A lysine one residue from the end of the chain marked the binding site on the target, the transposon-encoded protein TnpW from Ruminococcus. The starting nanobody ran its CDR3 loop alongside this lysine's strand, while CDR1 and CDR2 met other strands of the site. Nothing here was measured: all structures and binding effects were computed predictions.

Target sequence: MSLFRKDKPRKPPADCEGLEVRIESSTCTGEKTIGFFDPNTRKLKYTELVRAQDDIDAFCEKYGVTIKK

Starting nanobody: QVQLQESGGGLVQAGGSLRLSCAASGSISGVLADGWYRQAPGKQRELLASIFSDGGTDYADSVKDRFTISRDNAKNTVYLQINSLKPEDTAVYYCNSLQQRGPYELEQYWGQGTQVTVSS

Structure prediction before any mutation:
């Protein structure tokens, strides 16, 4: 998928500074989500559903996370 | 750096079982997810099962109820139990590890693959 603005600075949302990326499962539904782990709340922020590798790639591109394959 | 090594593949009759192992070595840290893929000749690589840092698992519908992923953190080893094997399960099986390498840096590591051949 091509994006309109490839040269945007690659950085996460301002409220995620220094946070790690994690993937978690819902115990109720089994759904998988990727997001930035907030250690204060122990919850993920800016979550996206993960069904396939493309979803992880999209998250990284959207939020300025580098993924080396 | 991280190296992944698969083992446990081989020739098995339809209806049989195998346990695949994926041993990780090197600078292992920040694992988000480990997974198993397979690729048959002429086909695209297919995700089969994932196990996440919180212990949660996910399976492709095609192998649900026949395959079980597990992880032994003390040995840095991920397993795939593959049961009720069918000839269409014949493929090279690869393990994968997605790891956090820095605050905004992830890296995927791949093994070299282990061949599973299911005879009728």
């Amino acid at each position: 998928m091509s994006l309109f603005r490839k040269d945007k600075p690659r950085k996460p949302p301002a409220d995620c500074e220094g946070l790690e990326v994690r993937i978690e499962s819902s115990t109720c539904t089994g759904e998988k989500t990727i997001g930035f782990f907030d250690p204060n709340t122990r919850k993920l922020k800016y979550t996206e559903l993960v069904r396939a590798q493309d979803d992880i790639d999209a998250f990284c591109e959207k939020y300025g996370v580098t993924i080396k394959k | 750096q991280v190296q992944l090594q698969e083992s446990g593949g081989g020739l098995v009759q339809a209806g049989g079982s195998l346990r695949l192992s994926c041993a990780a070595s090197g600078s292992i840290s920040g694992v988000l997810a480990d997974g198993w893929y397979r690729q048959a000749p002429g086909k695209q690589r297919e995700l089969l099962a994932s196990i996440f840092s919180d212990g949660g698992t996910d399976y492709a519908d095609s192998v649900k109820d026949r395959f079980t992923i597990s992880r032994d953190n003390a040995k840095n080893t991920v397993y795939l139990q593959i049961n009720s094997l069918k000839p269409e399960d014949t493929a090279v099986y690869y393990c994968n590890s997605l790891q956090q390498r820095g605050p905004y840096e992830l890296e995927q590591y791949w093994g070299q693959g282990t061949q599973v051949t299911v005879s009728s």

Residues are numbered sequentially along each chain, without an antibody numbering scheme. Every mutation was made in the nanobody and compared with the current lead, the best design up to that point.

## Round 1: Leu106Phe

Carrying Leu106Phe in CDR3, the nanobody was predicted to bind far less readily. Leucine had rested against the target's Val21, Val65 and Ile67, while its backbone hydrogen-bonded to Thr66 and Lys68. The variant could not be placed reliably, perhaps because a rigid ring fitted this hydrophobic patch poorly.

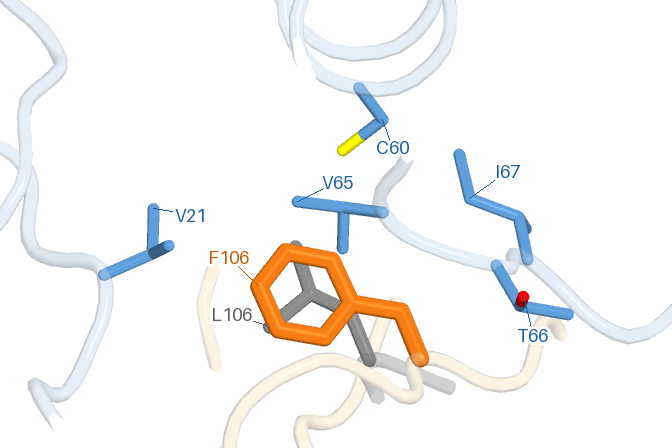
Leu106Phe beside the target's Val21, Val65 and Ile67, with the old side chain gray, the new one orange and target residues blue. Dashes in these pictures mark polar contacts in a single prediction; the description keeps to bonds found in a majority of the models.

## Round 2: Leu106Gln

The predicted affinity with Leu106Gln trailed far behind that of the starting design, which remained the lead. Again no dependable binding arrangement emerged. Glutamine is near leucine in size, but its polar amide probably suited the target's valines and isoleucine badly.

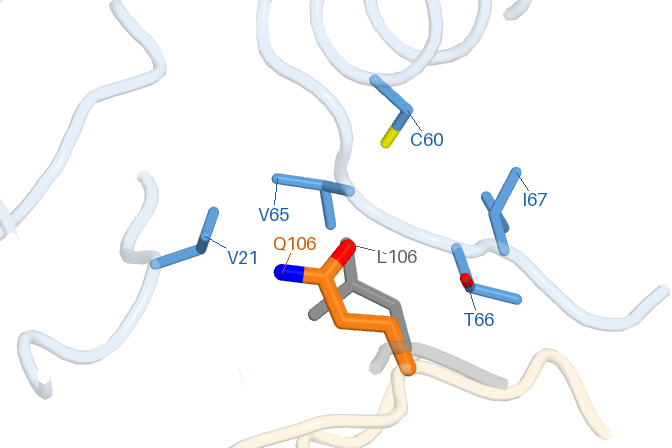
Leu106Gln overlaid on the earlier pose, near the target's Val21, Val65 and Ile67.

## Round 3: Phe52Asn and Gln108Tyr

Swapped in together, Phe52Asn and Gln108Tyr boosted predicted binding, and this variant became the current lead. In CDR2, Asn52 kept phenylalanine's contact with the target's Ile23, gave up Lys32 and added a hydrogen bond to Ser25. In CDR3, Tyr108 traded a hydrogen bond to the target's Gln53 for packing against Gln53, Ile67 and Lys69, retaining the backbone pairing with Lys68.

Meanwhile, the nanobody's Tyr104 lost contacts with the target's Cys16 and Glu17. This round could not divide the credit between the mutations.

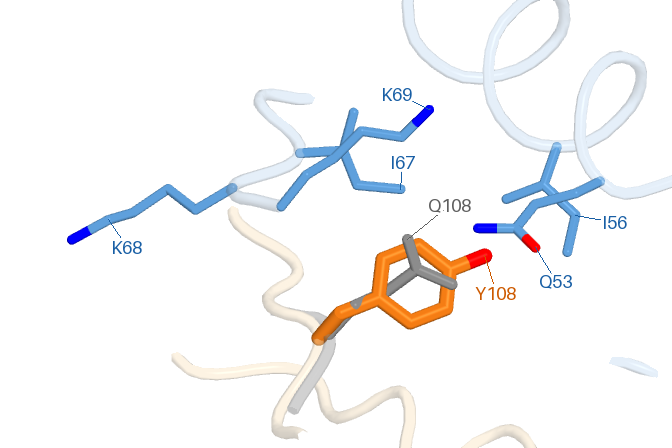
Gln108Tyr among the target's Gln53, Ile67, Lys68 and Lys69.

## Round 4: Tyr108Lys

After Tyr108Lys, the modelled interface was plausibly less stable than the current lead's. Lysine formed a salt bridge with the target's Asp57 and still touched Ile67, but lost the packing against Gln53 and Lys69. Its positive charge also sat close to Lys69, and that repulsion, with the lost ring, may have outweighed the bridge.

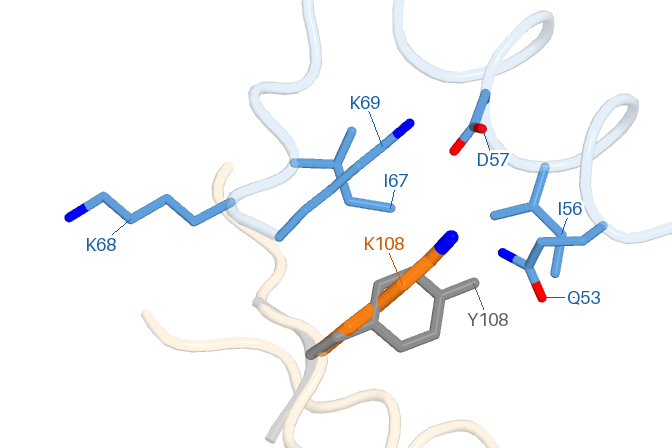
Tyr108Lys near the target's Asp57, Ile67 and Lys69.

## Round 5: Leu32Ile and Asn52Phe

With Leu32Ile and Asn52Phe, the nanobody was expected to bind less readily. In CDR1, isoleucine met the same target residues as leucine: Val21, Arg22 and Ile23. Phe52 regained the target's Lys32 but could not hydrogen-bond to Ser25, making it the likelier, though unproven, cause.

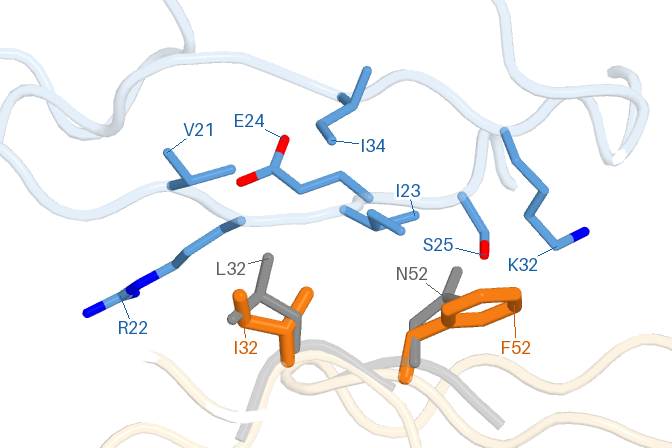
Leu32Ile and Asn52Phe along the target's Val21 to Ser25 and Lys32.

## Round 6: Tyr104Phe

The computed affinity conferred by Tyr104Phe exceeded that of the current lead, and the mutation was carried forward. This CDR3 tyrosine had been packing only against the target's Pro12. Phenylalanine also reached Cys16, Glu17, Phe36 and Val65, while preserving the backbone pairing with Thr66. Removing the hydroxyl apparently let the ring settle into a largely nonpolar pocket.

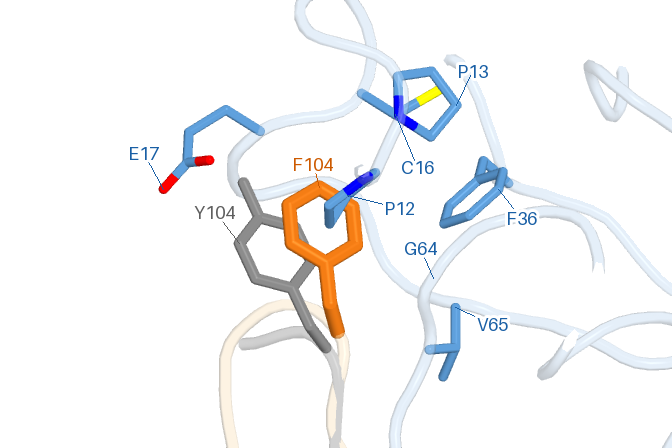
Tyr104Phe amid the target's Pro12, Cys16, Glu17, Phe36 and Val65.

## Round 7: Asn52Phe

Introduced alone into the current lead, Asn52Phe impaired predicted binding. The ring touched the target's Ile23 and Lys32, but the hydrogen bond to Ser25 disappeared, as did one from the nanobody's Ser50 to Lys32. This isolated asparagine's advantage, which probably lay in supporting these polar contacts.

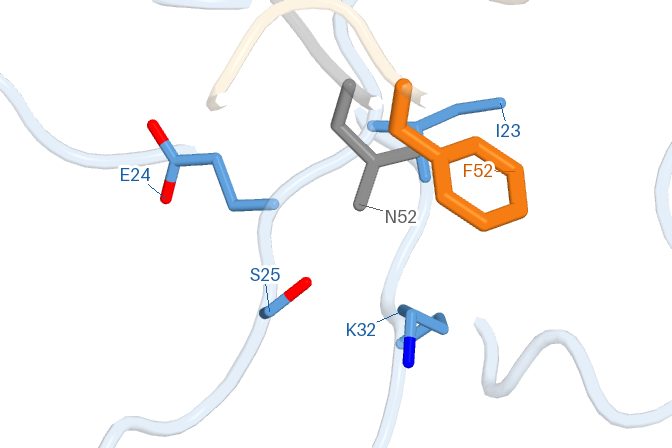
Asn52Phe beside the target's Ile23, Ser25 and Lys32.

## Round 8: Asn52Phe and Leu106Phe

The modelled interface after Asn52Phe and Leu106Phe appeared far less stable. Phe52 cost the same hydrogen bonds as before. Phe106 kept its backbone pairing but lost the target's Ile67, and the nanobody's Leu98 and Gln100 lost their packing against Ile56 and Glu20, respectively. The bulkier ring may have nudged CDR3 out of place.

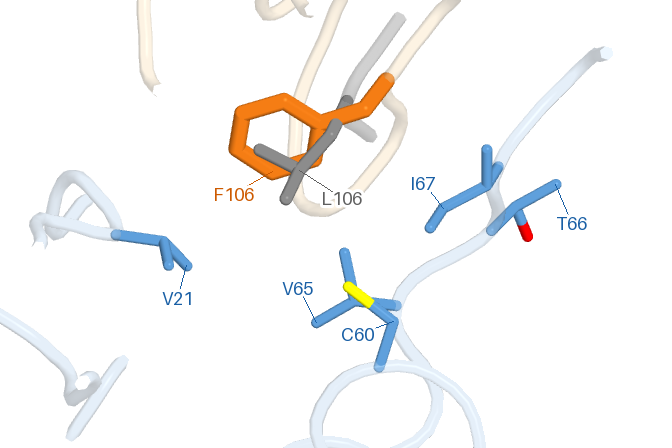
Leu106Phe next to the target's Val21, Val65 and Ile67.

## Round 9: Leu106Phe

Given Leu106Phe alone, the current lead was predicted to bind far less readily. Leucine's snug contacts gave way to an uncertain placement, as in round 1. Since both phenylalanine and glutamine fared poorly here, shape and hydrophobicity each seemed to matter.

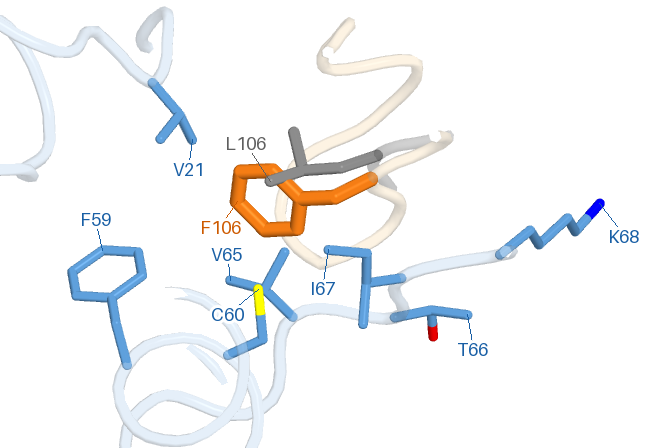
Leu106Phe overlaid on the earlier pose, near the target's Val21, Val65 and Ile67.

## Round 10: Glu105Arg and Tyr108Arg

Predicted affinity with Glu105Arg and Tyr108Arg fell far short of the current lead's, and no convincing complex was found. In CDR3, Glu105 had formed a salt bridge with the target's Lys68, and Tyr108 had lain against Lys69. Arginines beside these lysines plausibly brought repulsion, though their separate effects were unknown.

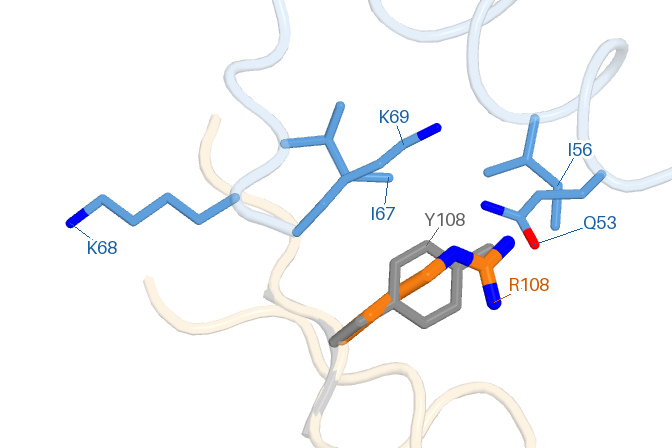
Tyr108Arg overlaid on the earlier pose, near the target's Gln53, Lys68 and Lys69.

## Round 11: Leu32Tyr

Swapped into the current lead, Leu32Tyr severely impaired predicted binding. Leucine had lain along the target's strand from Val21 to Ile23, whereas the variant had no trustworthy placement. Isoleucine had preserved those contacts, so tyrosine may simply have been too large.

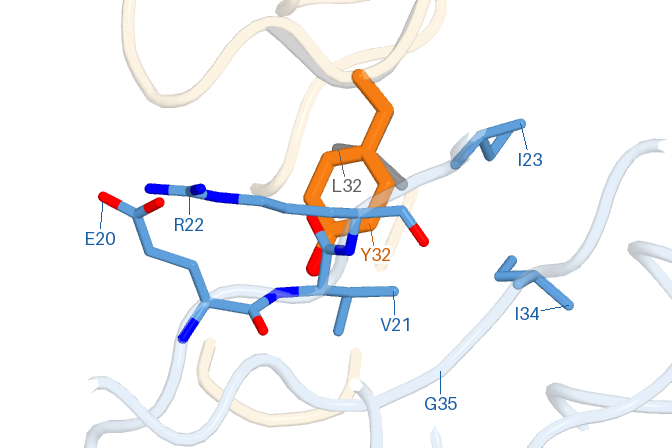
Leu32Tyr overlaid on the earlier pose, beside the target's Val21, Arg22 and Ile23.

## Round 12: Ser53Asp and Leu98Ile

After Ser53Asp and Leu98Ile, the computed interface looked far less stable, and its geometry was uncertain. Ser53 in CDR2 had hydrogen-bonded to the backbone of the target's Ile23, and Leu98 in CDR3 had touched Ile56. Aspartate lacks serine's hydroxyl and isoleucine branches closer to the backbone, so either could have been responsible.

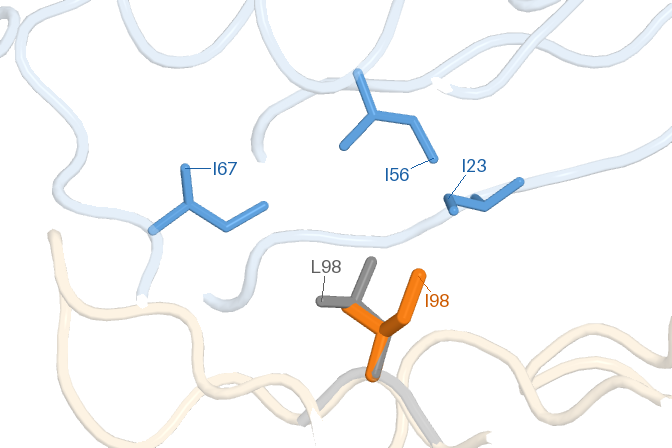
Leu98Ile overlaid on the earlier pose, near the target's Ile23, Ile56 and Ile67.

## Round 13: Phe104Glu

Bearing Phe104Glu, the nanobody was expected to bind far less readily, and it could not be positioned with confidence. The ring had occupied the pocket lined by the target's Pro12, Phe36 and Val65. Burying a charge there would probably be costly, consistent with the preference for phenylalanine over tyrosine.

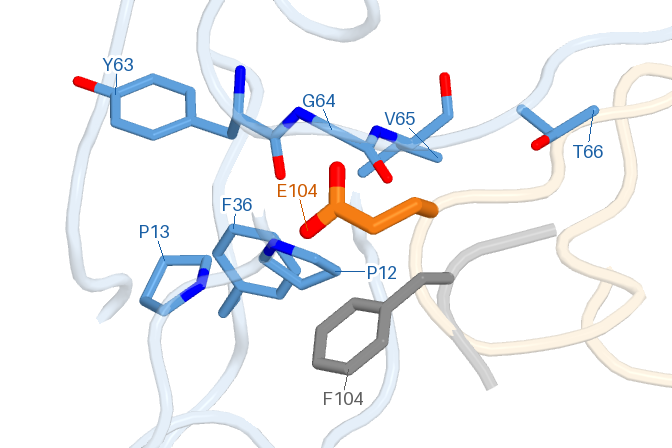
Phe104Glu overlaid on the earlier pose, among the target's Pro12, Phe36 and Val65.

## Round 14: Asn52Phe and Glu105Asp

The modelled affinity with Asn52Phe and Glu105Asp trailed the current lead's by a wide margin. Phe52 again cost the hydrogen bonds to the target's Ser25 and Lys32. Asp105 lost the salt bridge to Lys68 and only grazed Val65 and Thr66. Because Asn52Phe alone had done less harm, aspartate's shorter reach probably added to the loss.

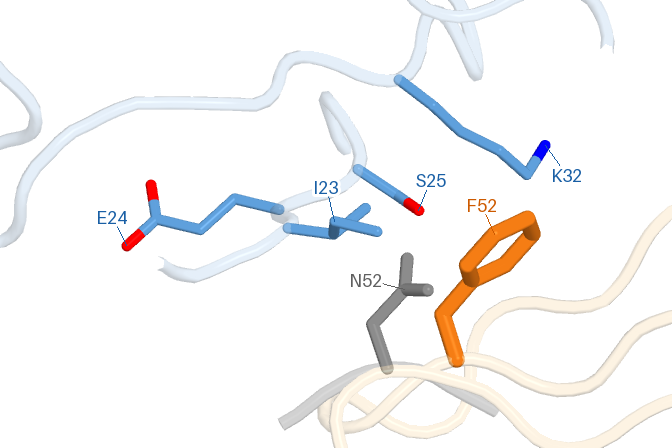
Asn52Phe near the target's Ile23, Ser25 and Lys32.

## Round 15: Ser50Asp and Asp58Pro

Together, Ser50Asp and Asp58Pro greatly impaired predicted binding. In CDR2, Asp50 turned serine's hydrogen bond with the target's Lys32 into a salt bridge, while Pro58 only brushed the lysine that Asp58 had leaned against. Proline may have distorted the backbone, but the contacts alone did not explain so large a drop.

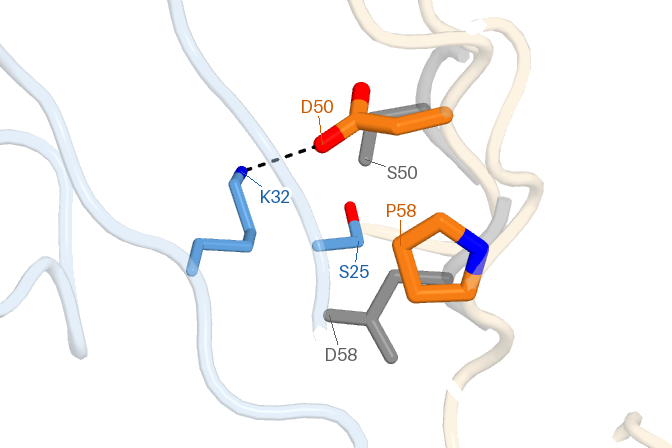
Ser50Asp and Asp58Pro by the target's Ser25 and Lys32.

## Round 16: Glu107Tyr

After Glu107Tyr, the predicted interface seemed far less stable, with no reliable arrangement of the partners. This CDR3 glutamate had rested against the target's Lys68. Tyrosine added bulk and removed a negative charge that probably complemented the lysine.

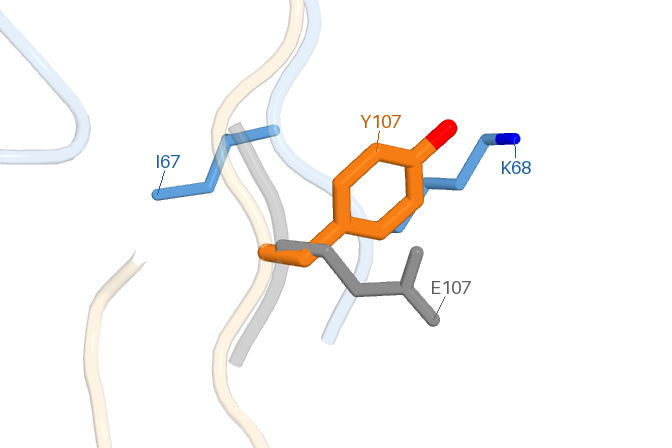
Glu107Tyr overlaid on the earlier pose, beside the target's Ile67 and Lys68.

## What the predictions favored

The best design came from round 6 and carried Phe52Asn, Tyr104Phe and Gln108Tyr. It was predicted to bind far better than the starting nanobody, although confidence in its interface was only moderate.

Final nanobody: QVQLQESGGGLVQAGGSLRLSCAASGSISGVLADGWYRQAPGKQRELLASINSDGGTDYADSVKDRFTISRDNAKNTVYLQINSLKPEDTAVYYCNSLQQRGPFELEYYWGQGTQVTVSS

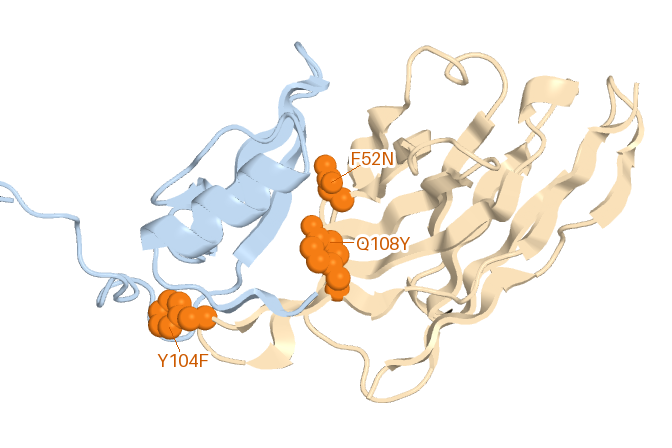
The final complex, with the target pale blue, the nanobody pale orange and side chains that differ from the start as orange spheres.

The predictions favored a CDR3 whose backbone paired with the target's Thr66 and Lys68. Along it, they preferred phenylalanine at 104 for the nonpolar pocket, leucine at 106 for the valine and isoleucine patch, and glutamates at 105 and 107 beside Lys68. At 108, tyrosine outdid lysine.

Elsewhere, the favored nanobody had compact, hydrophobic Leu32 against the target's Val21 to Ile23, and small polar residues at 50, 52 and 53 for hydrogen bonding. The models argued against rings at nanobody positions 32, 52, 106 and 107, polar side chains at 104 or 106, and positive charge near the target's terminal lysines, even when it gained a salt bridge.